The target was a phage-related protein from Pseudomonadota.

Target sequence: MSNAPKITINSAVETRTVTTSKGLPKAIYSQRATLETEAMRIQIEVECDGPDKGYPVGTVKEWDLVTDLVPGRFGVELARRMTLVDPQAGKAPQRQAA

Starting minibinder sequence: SEFERARRRAIRILRSNGFEVAEKPDGRLAARPKDPSSGLYPLAATPEEPRENAILIVLVNLRRREYIMILVTAEGERPYFGRLPQ

The two are predicted to dock like this:
Amino acid sequence: MSNAPKITINSAVETRTVTTSKGLPKAIYSQRATLETEAMRIQIEVECDGPDKGYPVGTVKEWDLVTDLVPGRFGVELARRMTLVDPQAGKAPQRQAA
Amino acid sequence: SEFERARRRAIRILRSNGFEVAEKPDGRLAARPKDPSSGLYPLAATPEEPRENAILIVLVNLRRREYIMILVTAEGERPYFGRLPQ
Repeated sequence: MSNAPKITINSAVETRTVTTSKGLPKAIYSQRATLETEAMRIQIEVECDGPDKGYPVGTVKEWDLVTDLVPGRFGVELARRMTLVDPQAGKAPQRQAA
Repeated sequence: SEFERARRRAIRILRSNGFEVAEKPDGRLAARPKDPSSGLYPLAATPEEPRENAILIVLVNLRRREYIMILVTAEGERPYFGRLPQ
């Protein structure tokens, strides 16, 4: 059974534009994705670095939670960009209840 | 609003489990254990923008190699317990 949260990519890279504090445009690239555990299934966004830097739709990854624990002003915080790794080899998937 | 109620519920859950909580301007929560020797690192992520009306709390215990995710809405919460890969 996979113990890490599973991430499935649901969309092509989508682009939105924001304005920086200096008044310059900045593009934000992201993909809609599903985070799934045994008990939950929620929609999230996964940021990437450019329109050609996303994962193919249907790609399955796991969220590397330990790598994403980073120092912040109030203590340990979650990194803004999720670190995704290939699912762990050699484990059979657990049968889904739904 | 439903989002604000979910957020207040998430803060209450964190505080009742031994965490101090700070509210960030971007809508996220930051939390830290009152006892730093516990090995727990709480993280709350909001989904982007209010259409989600939910808060995801993520707690990691590096010593035990475990994590807890709690999906919090205005109506309640659902925890999931998992283990980190070796």

All structures and binding changes described here were predicted by computation, and none was checked by experiment.

The first mutant changed the binder's lysine 24 to glutamine and leucine 56 to isoleucine, and was predicted to diminish binding sharply. Lys24 had formed a salt bridge with target Glu77, while Leu56 lay against target Met40 and Ile42. No reliable complex emerged, perhaps because glutamine lacks the charge and isoleucine branches closer to the backbone.

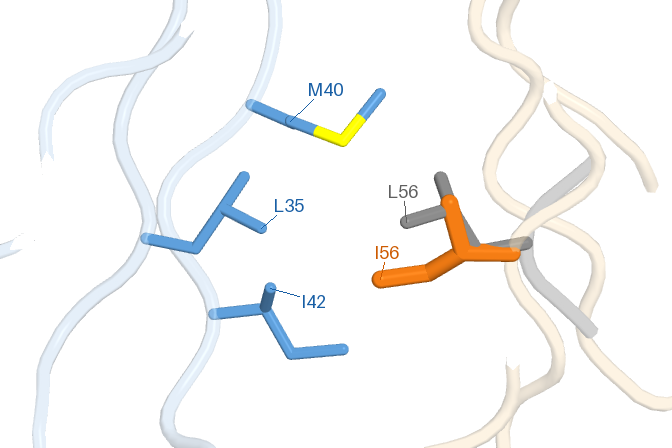
Leucine 56 to isoleucine near target Leu35, Met40 and Ile42, with the old side chain gray, the new one orange and target residues blue. These views use one predicted model apiece and draw its polar contacts as dashes; the discussion ignores those that don't recur across predictions.

Changing glutamate 20 to serine and alanine 22 to aspartate was expected to reduce affinity greatly. Both original residues, on the binder's first strand, had rested against target Phe74. The mutant's placement was uncertain, but serine offers that ring less surface, and aspartate is costly to bury beside it.

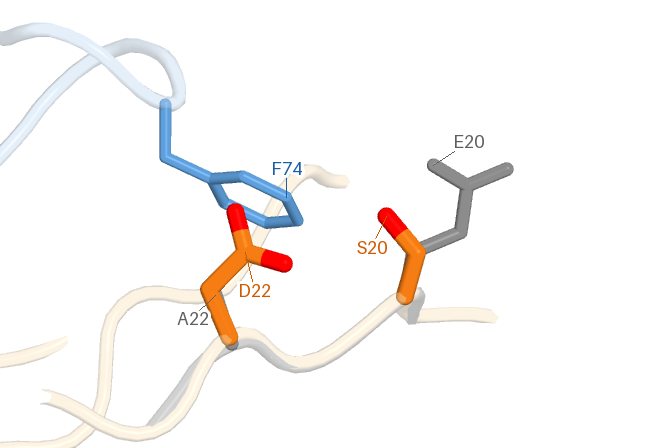
Alanine 22 to aspartate and glutamate 20 to serine by target Phe74, overlaid on the earlier pose.

Alanine 30 to glutamate, alanine 31 to valine and arginine 78 to lysine were together expected to hurt badly, and left no convincing pose. Ala30 had sat against target Phe74 and Glu77, whereas the other two only grazed the target. A glutamate there might crowd the ring and repel Glu77.

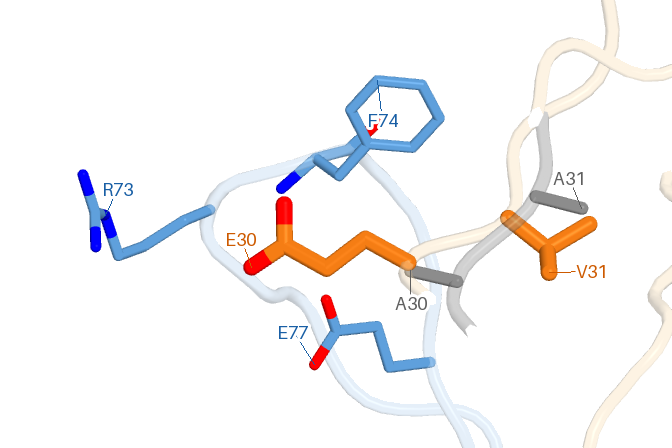
Alanine 30 to glutamate and alanine 31 to valine near target Arg73, Phe74 and Glu77, overlaid on the earlier pose.

Tyrosine 67 to leucine, with arginine 78 to histidine, was predicted to diminish binding severely. Tyr67, on the fifth strand, had hydrogen-bonded to the backbone of target Asn3 and packed against Asn3, Ala4, Pro5 and Leu65. Leucine has neither ring nor hydroxyl, a likelier reason for the unresolved pose than the edit to peripheral Arg78.

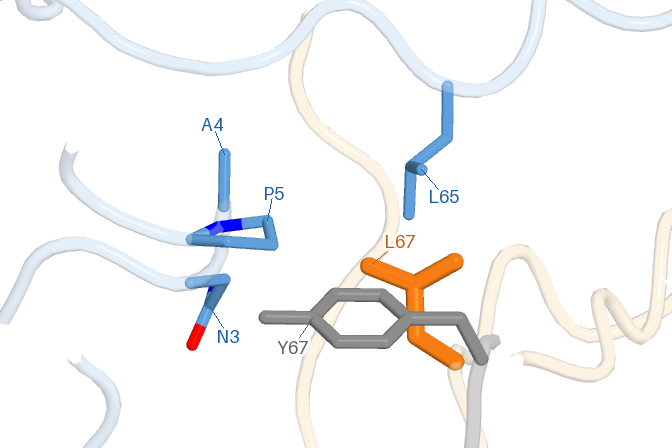
Tyrosine 67 to leucine near target Asn3, Ala4, Pro5 and Leu65, overlaid on the earlier pose.

The next mutant combined tyrosine 67 to glutamine, methionine 69 to lysine and arginine 83 to threonine, and its expected affinity fell steeply. Met69 had nestled among target Pro5, Met40, Trp63 and Leu65, while Arg83 made little contact. No dependable pose remained, plausibly because two neighbors on this greasy patch had become polar.

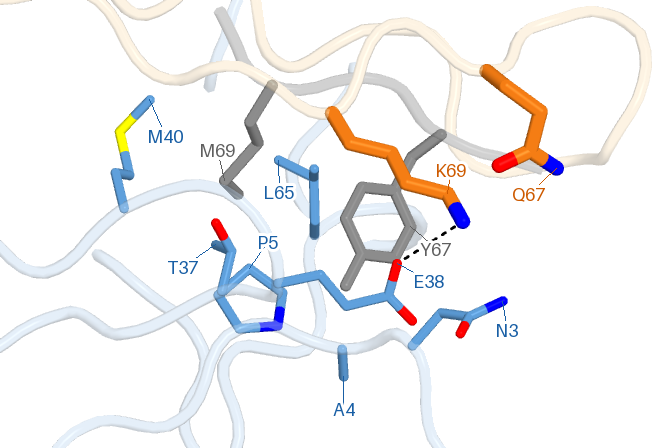
Methionine 69 to lysine and tyrosine 67 to glutamine near target Asn3, Pro5, Met40 and Leu65.

A large loss of binding was predicted for alanine 30 to leucine with tyrosine 67 to arginine. The complex could not be modelled with confidence. Leucine may have been too big for the space beside target Phe74, and arginine would bring a charge to where the tyrosine had covered target Pro5 and Leu65.

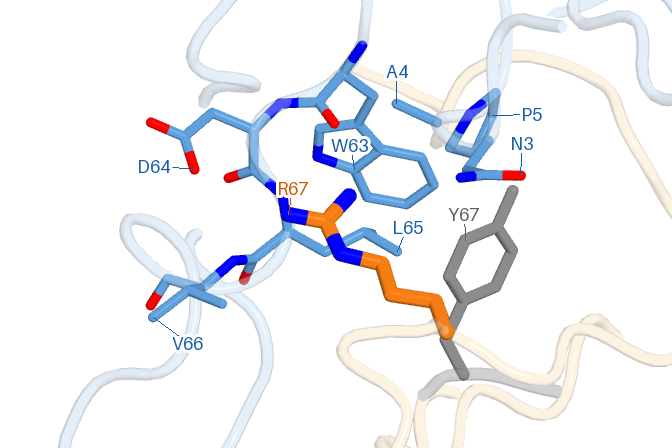
Tyrosine 67 to arginine near target Asn3, Pro5, Leu65 and Val66, overlaid on the earlier pose.

Alanine 22 to threonine, isoleucine 70 to phenylalanine and leucine 71 to phenylalanine were expected to reduce affinity. Ala22 had touched target Phe74 and Leu71 target Ile42, while Ile70 had no stable partner. All three edits added bulk, but without a trustworthy pose, crowding was only a guess.

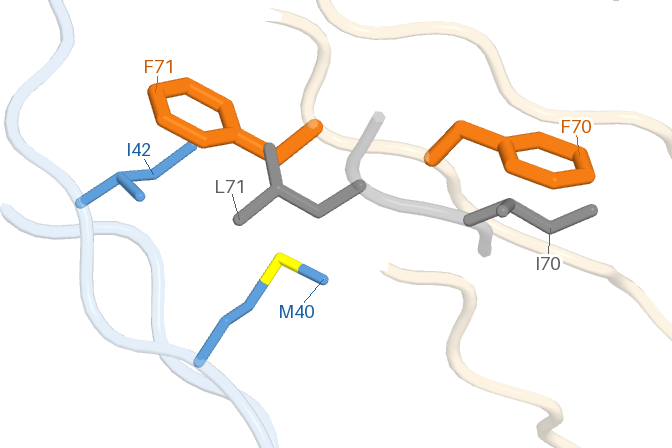
Leucine 71 and isoleucine 70, each changed to phenylalanine, near target Met40 and Ile42.

Valine 21 to isoleucine and arginine 83 to lysine were predicted to leave binding essentially unchanged. Before and after these conservative edits, position 21 skimmed target Phe74 and position 83 skimmed target Asn3 and Ala4. Binder Glu48 stopped packing against target Glu45, at no evident cost. The starting design remained the running best.

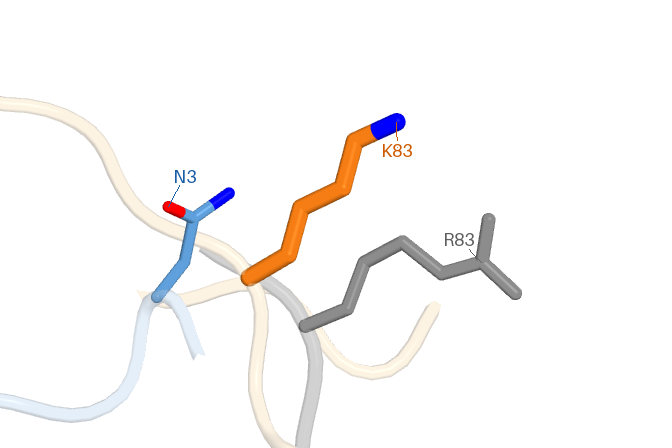
Arginine 83 to lysine beside target Asn3.

Pairing arginine 32 to phenylalanine with tyrosine 67 to leucine was expected to hurt considerably. Binder Arg32 had lain against target Phe74 and hydrogen-bonded to its backbone. Neither new side chain can form hydrogen bonds like those it replaced, which may be why no credible pose was found.

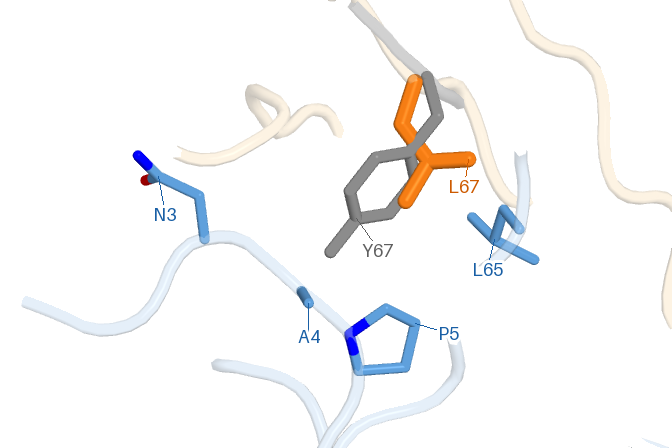
Tyrosine 67 to leucine by target Asn3, Ala4, Pro5 and Leu65, overlaid on the earlier pose.

Leucine 62 to phenylalanine and tyrosine 80 to tryptophan were predicted to diminish binding greatly. From a loop, Leu62 had reached target Val66 and Leu69, while binder Tyr80 covered target Thr37, Glu38 and Ala39. The mutant had no secure placement, suggesting that at least one site could not accommodate the larger group.

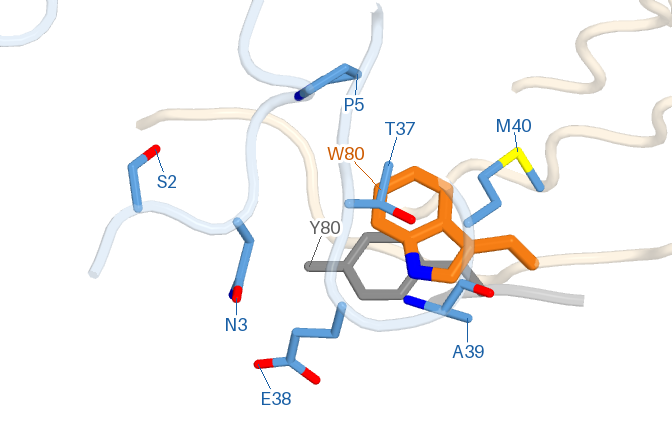
Tyrosine 80 to tryptophan near target Thr37, Glu38, Ala39 and Met40.

With arginine 32 to histidine, leucine 62 to valine and tyrosine 67 to tryptophan, expected affinity dropped sharply and the pose became unreliable. Histidine and valine might fall short of target Phe74 and Val66, respectively. Tryptophan kept position 67 aromatic but changed its shape and removed the hydroxyl.

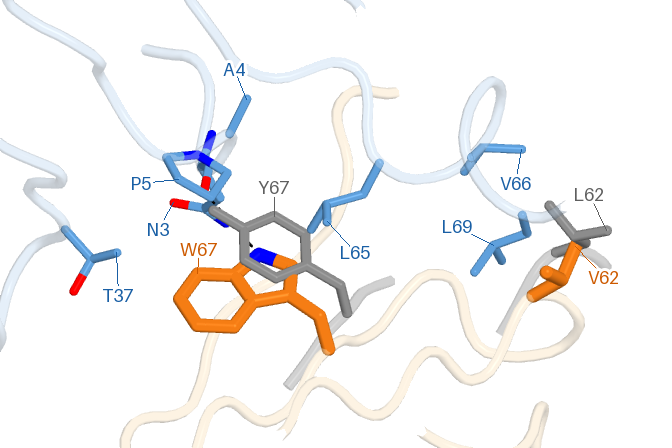
Tyrosine 67 to tryptophan and leucine 62 to valine near target Asn3, Pro5, Leu65, Val66 and Leu69.

Proline 47 to arginine and glutamate 49 to aspartate, on the third strand, were predicted to boost binding. Neither position had made steady contact. Arg47 now hydrogen-bonded to the backbone of target Glu45 and packed against target Trp63, Leu78 and Met82, while Asp49 brushed target Gln43 and Ile44. Arginine's long hydrocarbon stem and polar tip probably suited this mixed surface.

Elsewhere, binder Ala45 met target Glu77 and Leu78, and binder Arg28 bonded to that leucine's backbone. Binder Arg32 lost its hydrogen bond, and binder Tyr41 and Leu43 lost some packing. This mutant became the running best.

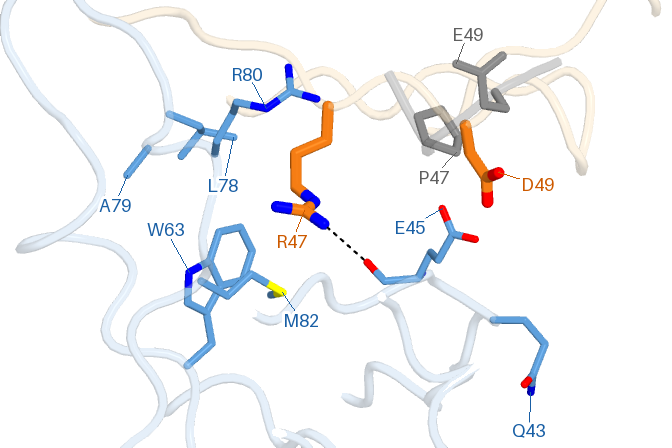
Proline 47 to arginine and glutamate 49 to aspartate near target Gln43, Glu45, Trp63, Leu78 and Met82, with the old binder overlaid on the new pose.

On that background, alanine 44 to leucine and methionine 69 to glutamine were expected to hurt greatly. Ala44 had scarcely reached target Val76, and Met69 had lain against target Pro5 and Trp63. No firm pose survived. As with lysine earlier, a polar group at position 69 may have been a poor match for its nonpolar surroundings.

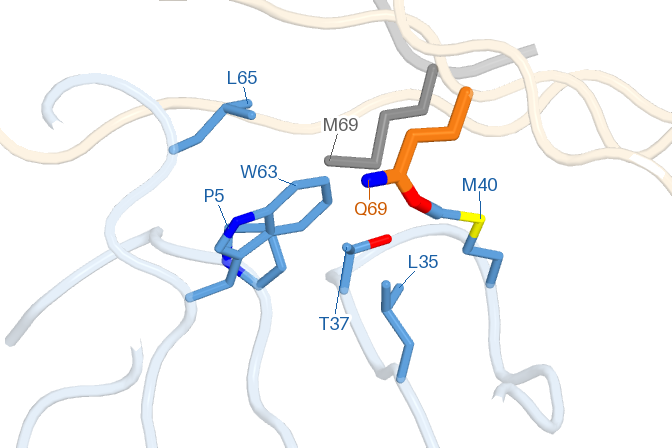
Methionine 69 to glutamine near target Pro5, Met40, Trp63 and Leu65.

Alanine 31 to valine, glutamate 52 to tryptophan and methionine 69 to phenylalanine were expected to enhance affinity. Phe69 kept methionine's contacts with target Pro5 and Trp63 and added Thr37, Met40 and Leu65. Trp52 brought a previously uninvolved loop position against target Arg32, Gln43, Ile44 and Glu45, while Val31 stayed marginal. Either ring could have helped by burying more surface. All three edits entered the running best.

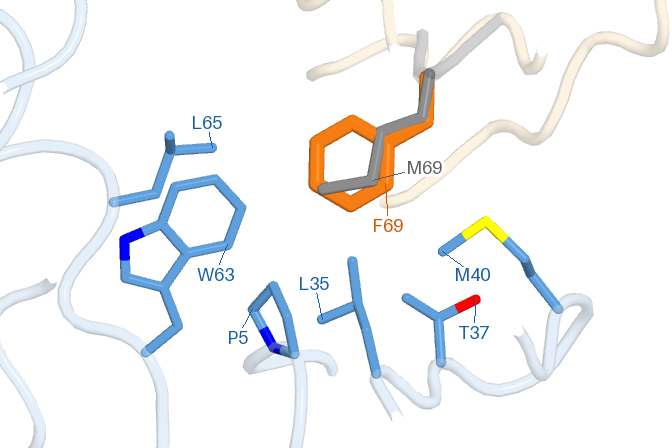
Methionine 69 to phenylalanine among target Pro5, Leu35, Thr37, Met40, Trp63 and Leu65.

Glutamate 20 to serine with leucine 71 to phenylalanine was predicted to diminish binding substantially. Ser20 lost touch with target Phe74, as did binder Ala22, and Phe71 merely kept leucine's contact with target Ile42. New packing by binder Val60 and Tyr67 did not compensate. Uncovering Phe74 was a plausible cause, though both edits had appeared in earlier losing mutants.

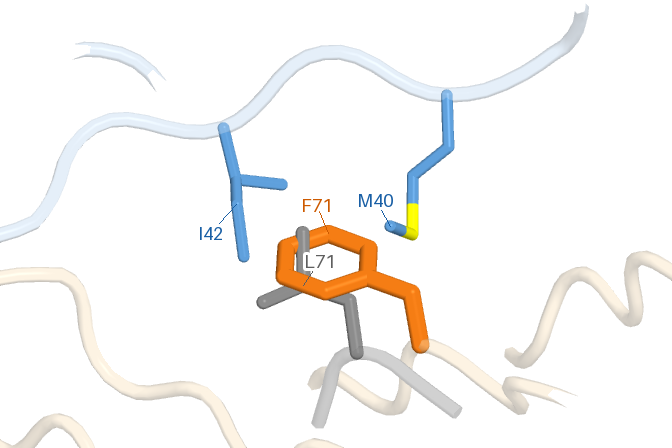
Leucine 71 to phenylalanine beside target Met40 and Ile42.

Lower affinity was expected from glutamate 20 to methionine with tyrosine 80 to phenylalanine. Phe80 retained the contacts with target Ala39 and Met40 and added Thr37, but Met20 failed to hold target Phe74. Since methionine is long and nonpolar, side-chain length alone did not seem to explain glutamate's fit. Losing the tyrosine hydroxyl may also have mattered.

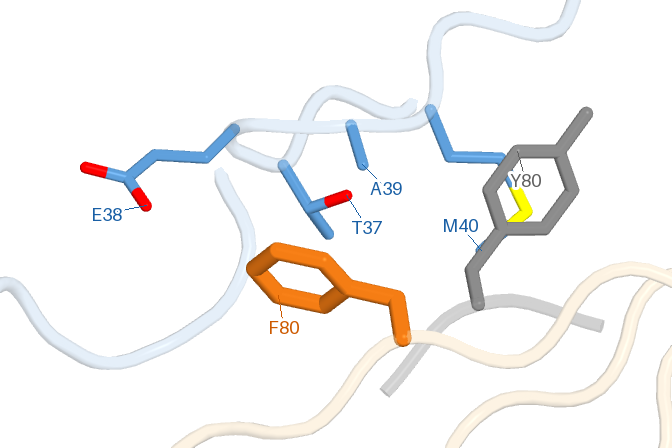
Tyrosine 80 to phenylalanine near target Thr37, Glu38, Ala39 and Met40.

Lysine 24 to arginine, arginine 32 to isoleucine and leucine 62 to arginine were predicted to diminish binding drastically, with no believable pose. Position 24 kept a charge suited to target Glu77. Isoleucine, however, could not make the hydrogen bond to target Phe74 that Arg32 had regained, and Arg62 would put a charge beside nonpolar target Val66.

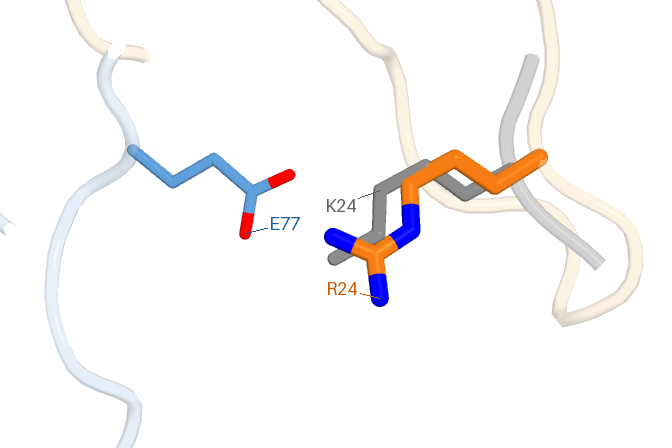
Lysine 24 to arginine beside target Glu77, overlaid on the earlier pose.

Isoleucine 13 to tyrosine, in the first helix, and alanine 54 to valine, on the fourth strand, were expected to help. Neither position steadily touched the target before or after, and the only new interaction brought binder Asp49 near the like-charged target Glu45. The contacts therefore did not explain the gain, which might reflect better packing within the binder. Both edits joined the running best.

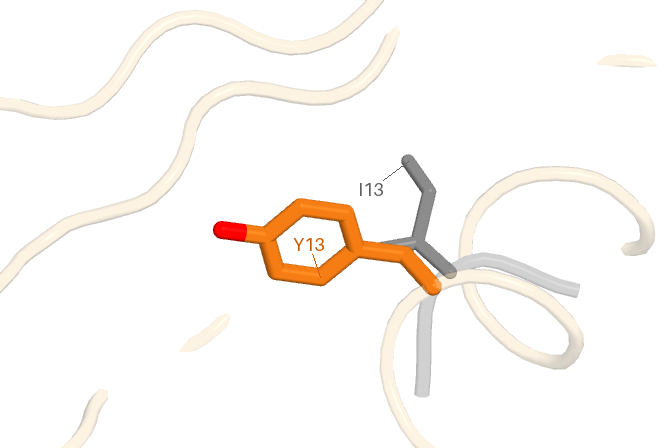
Isoleucine 13 to tyrosine, with no target residue near enough to draw.

Lysine 24 to phenylalanine, aspartate 49 to histidine and arginine 51 to histidine were expected to reduce affinity. Phe24 gave up the salt bridge to target Glu77, and His49 traded a hydrogen bond to the backbone of target Glu45 for packing on target Ile44. Arg51 had formed salt bridges with target Glu14 and Glu45, whereas His51 only hydrogen-bonded and packed with Glu45. These losses apparently outweighed relief from like charges, including target Arg16 and Arg32 near position 51.

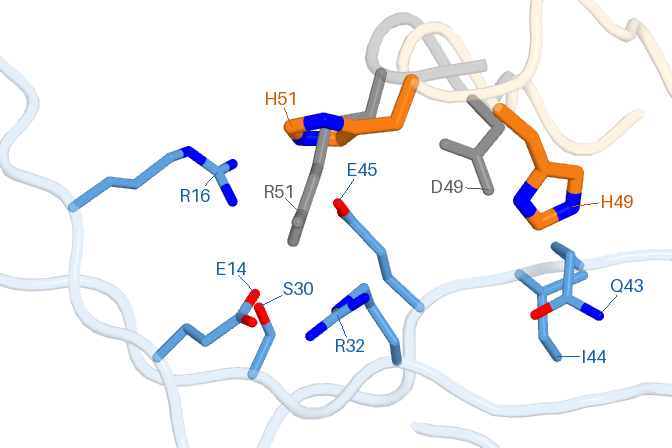
Arginine 51 and aspartate 49, each changed to histidine, near target Glu14, Arg16, Arg32, Ile44 and Glu45.

The overall best design carried Tyr13, Val31, Arg47, Asp49, Trp52, Val54 and Phe69. It had a confidently modelled interface and was predicted to bind far better than the start.

Final sequence: SEFERARRRAIRYLRSNGFEVAEKPDGRLAVRPKDPSSGLYPLAATREDPRWNVILIVLVNLRRREYIFILVTAEGERPYFGRLPQ

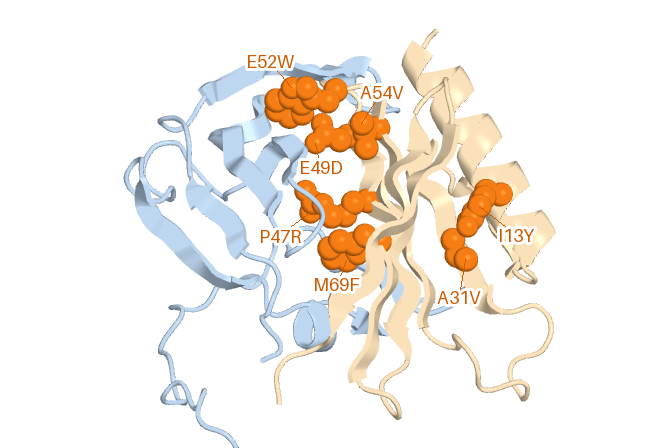
The final complex, with the target pale blue, the binder pale orange and side chains differing from the start as orange spheres.

Because edits always came in groups, individual preferences remain inferences. The predictions favor covering the target's nonpolar patch around Pro5, Met40, Trp63 and Leu65 with binder Tyr67 and Phe69. Binder Val58, Val60, Leu62, Leu71 and Tyr80 extend that cover to target Leu78, Leu69, Val66, Ile42 and Ala39. Target Phe74 appears best served by small binder residues at 22 and 30, together with Glu20 and a hydrogen-bonding Arg32. Along the target's Gln43 to Glu45 strand, the predictions favor binder Arg47 and Asp49 for backbone hydrogen bonds and Trp52 for broad packing. Binder Lys24 supplies a positive partner for target Glu77, and Arg51 does so for target Glu14 and Glu45.

The predictions argue against replacing binder Tyr67, Arg32 or Glu20, putting polar groups at 62 or 69, enlarging 22, 30, 62, 71 or 80, and giving up the salt bridges. The gains they favor came with new contacts from unused positions, fuller nonpolar packing at 69, and edits away from the interface.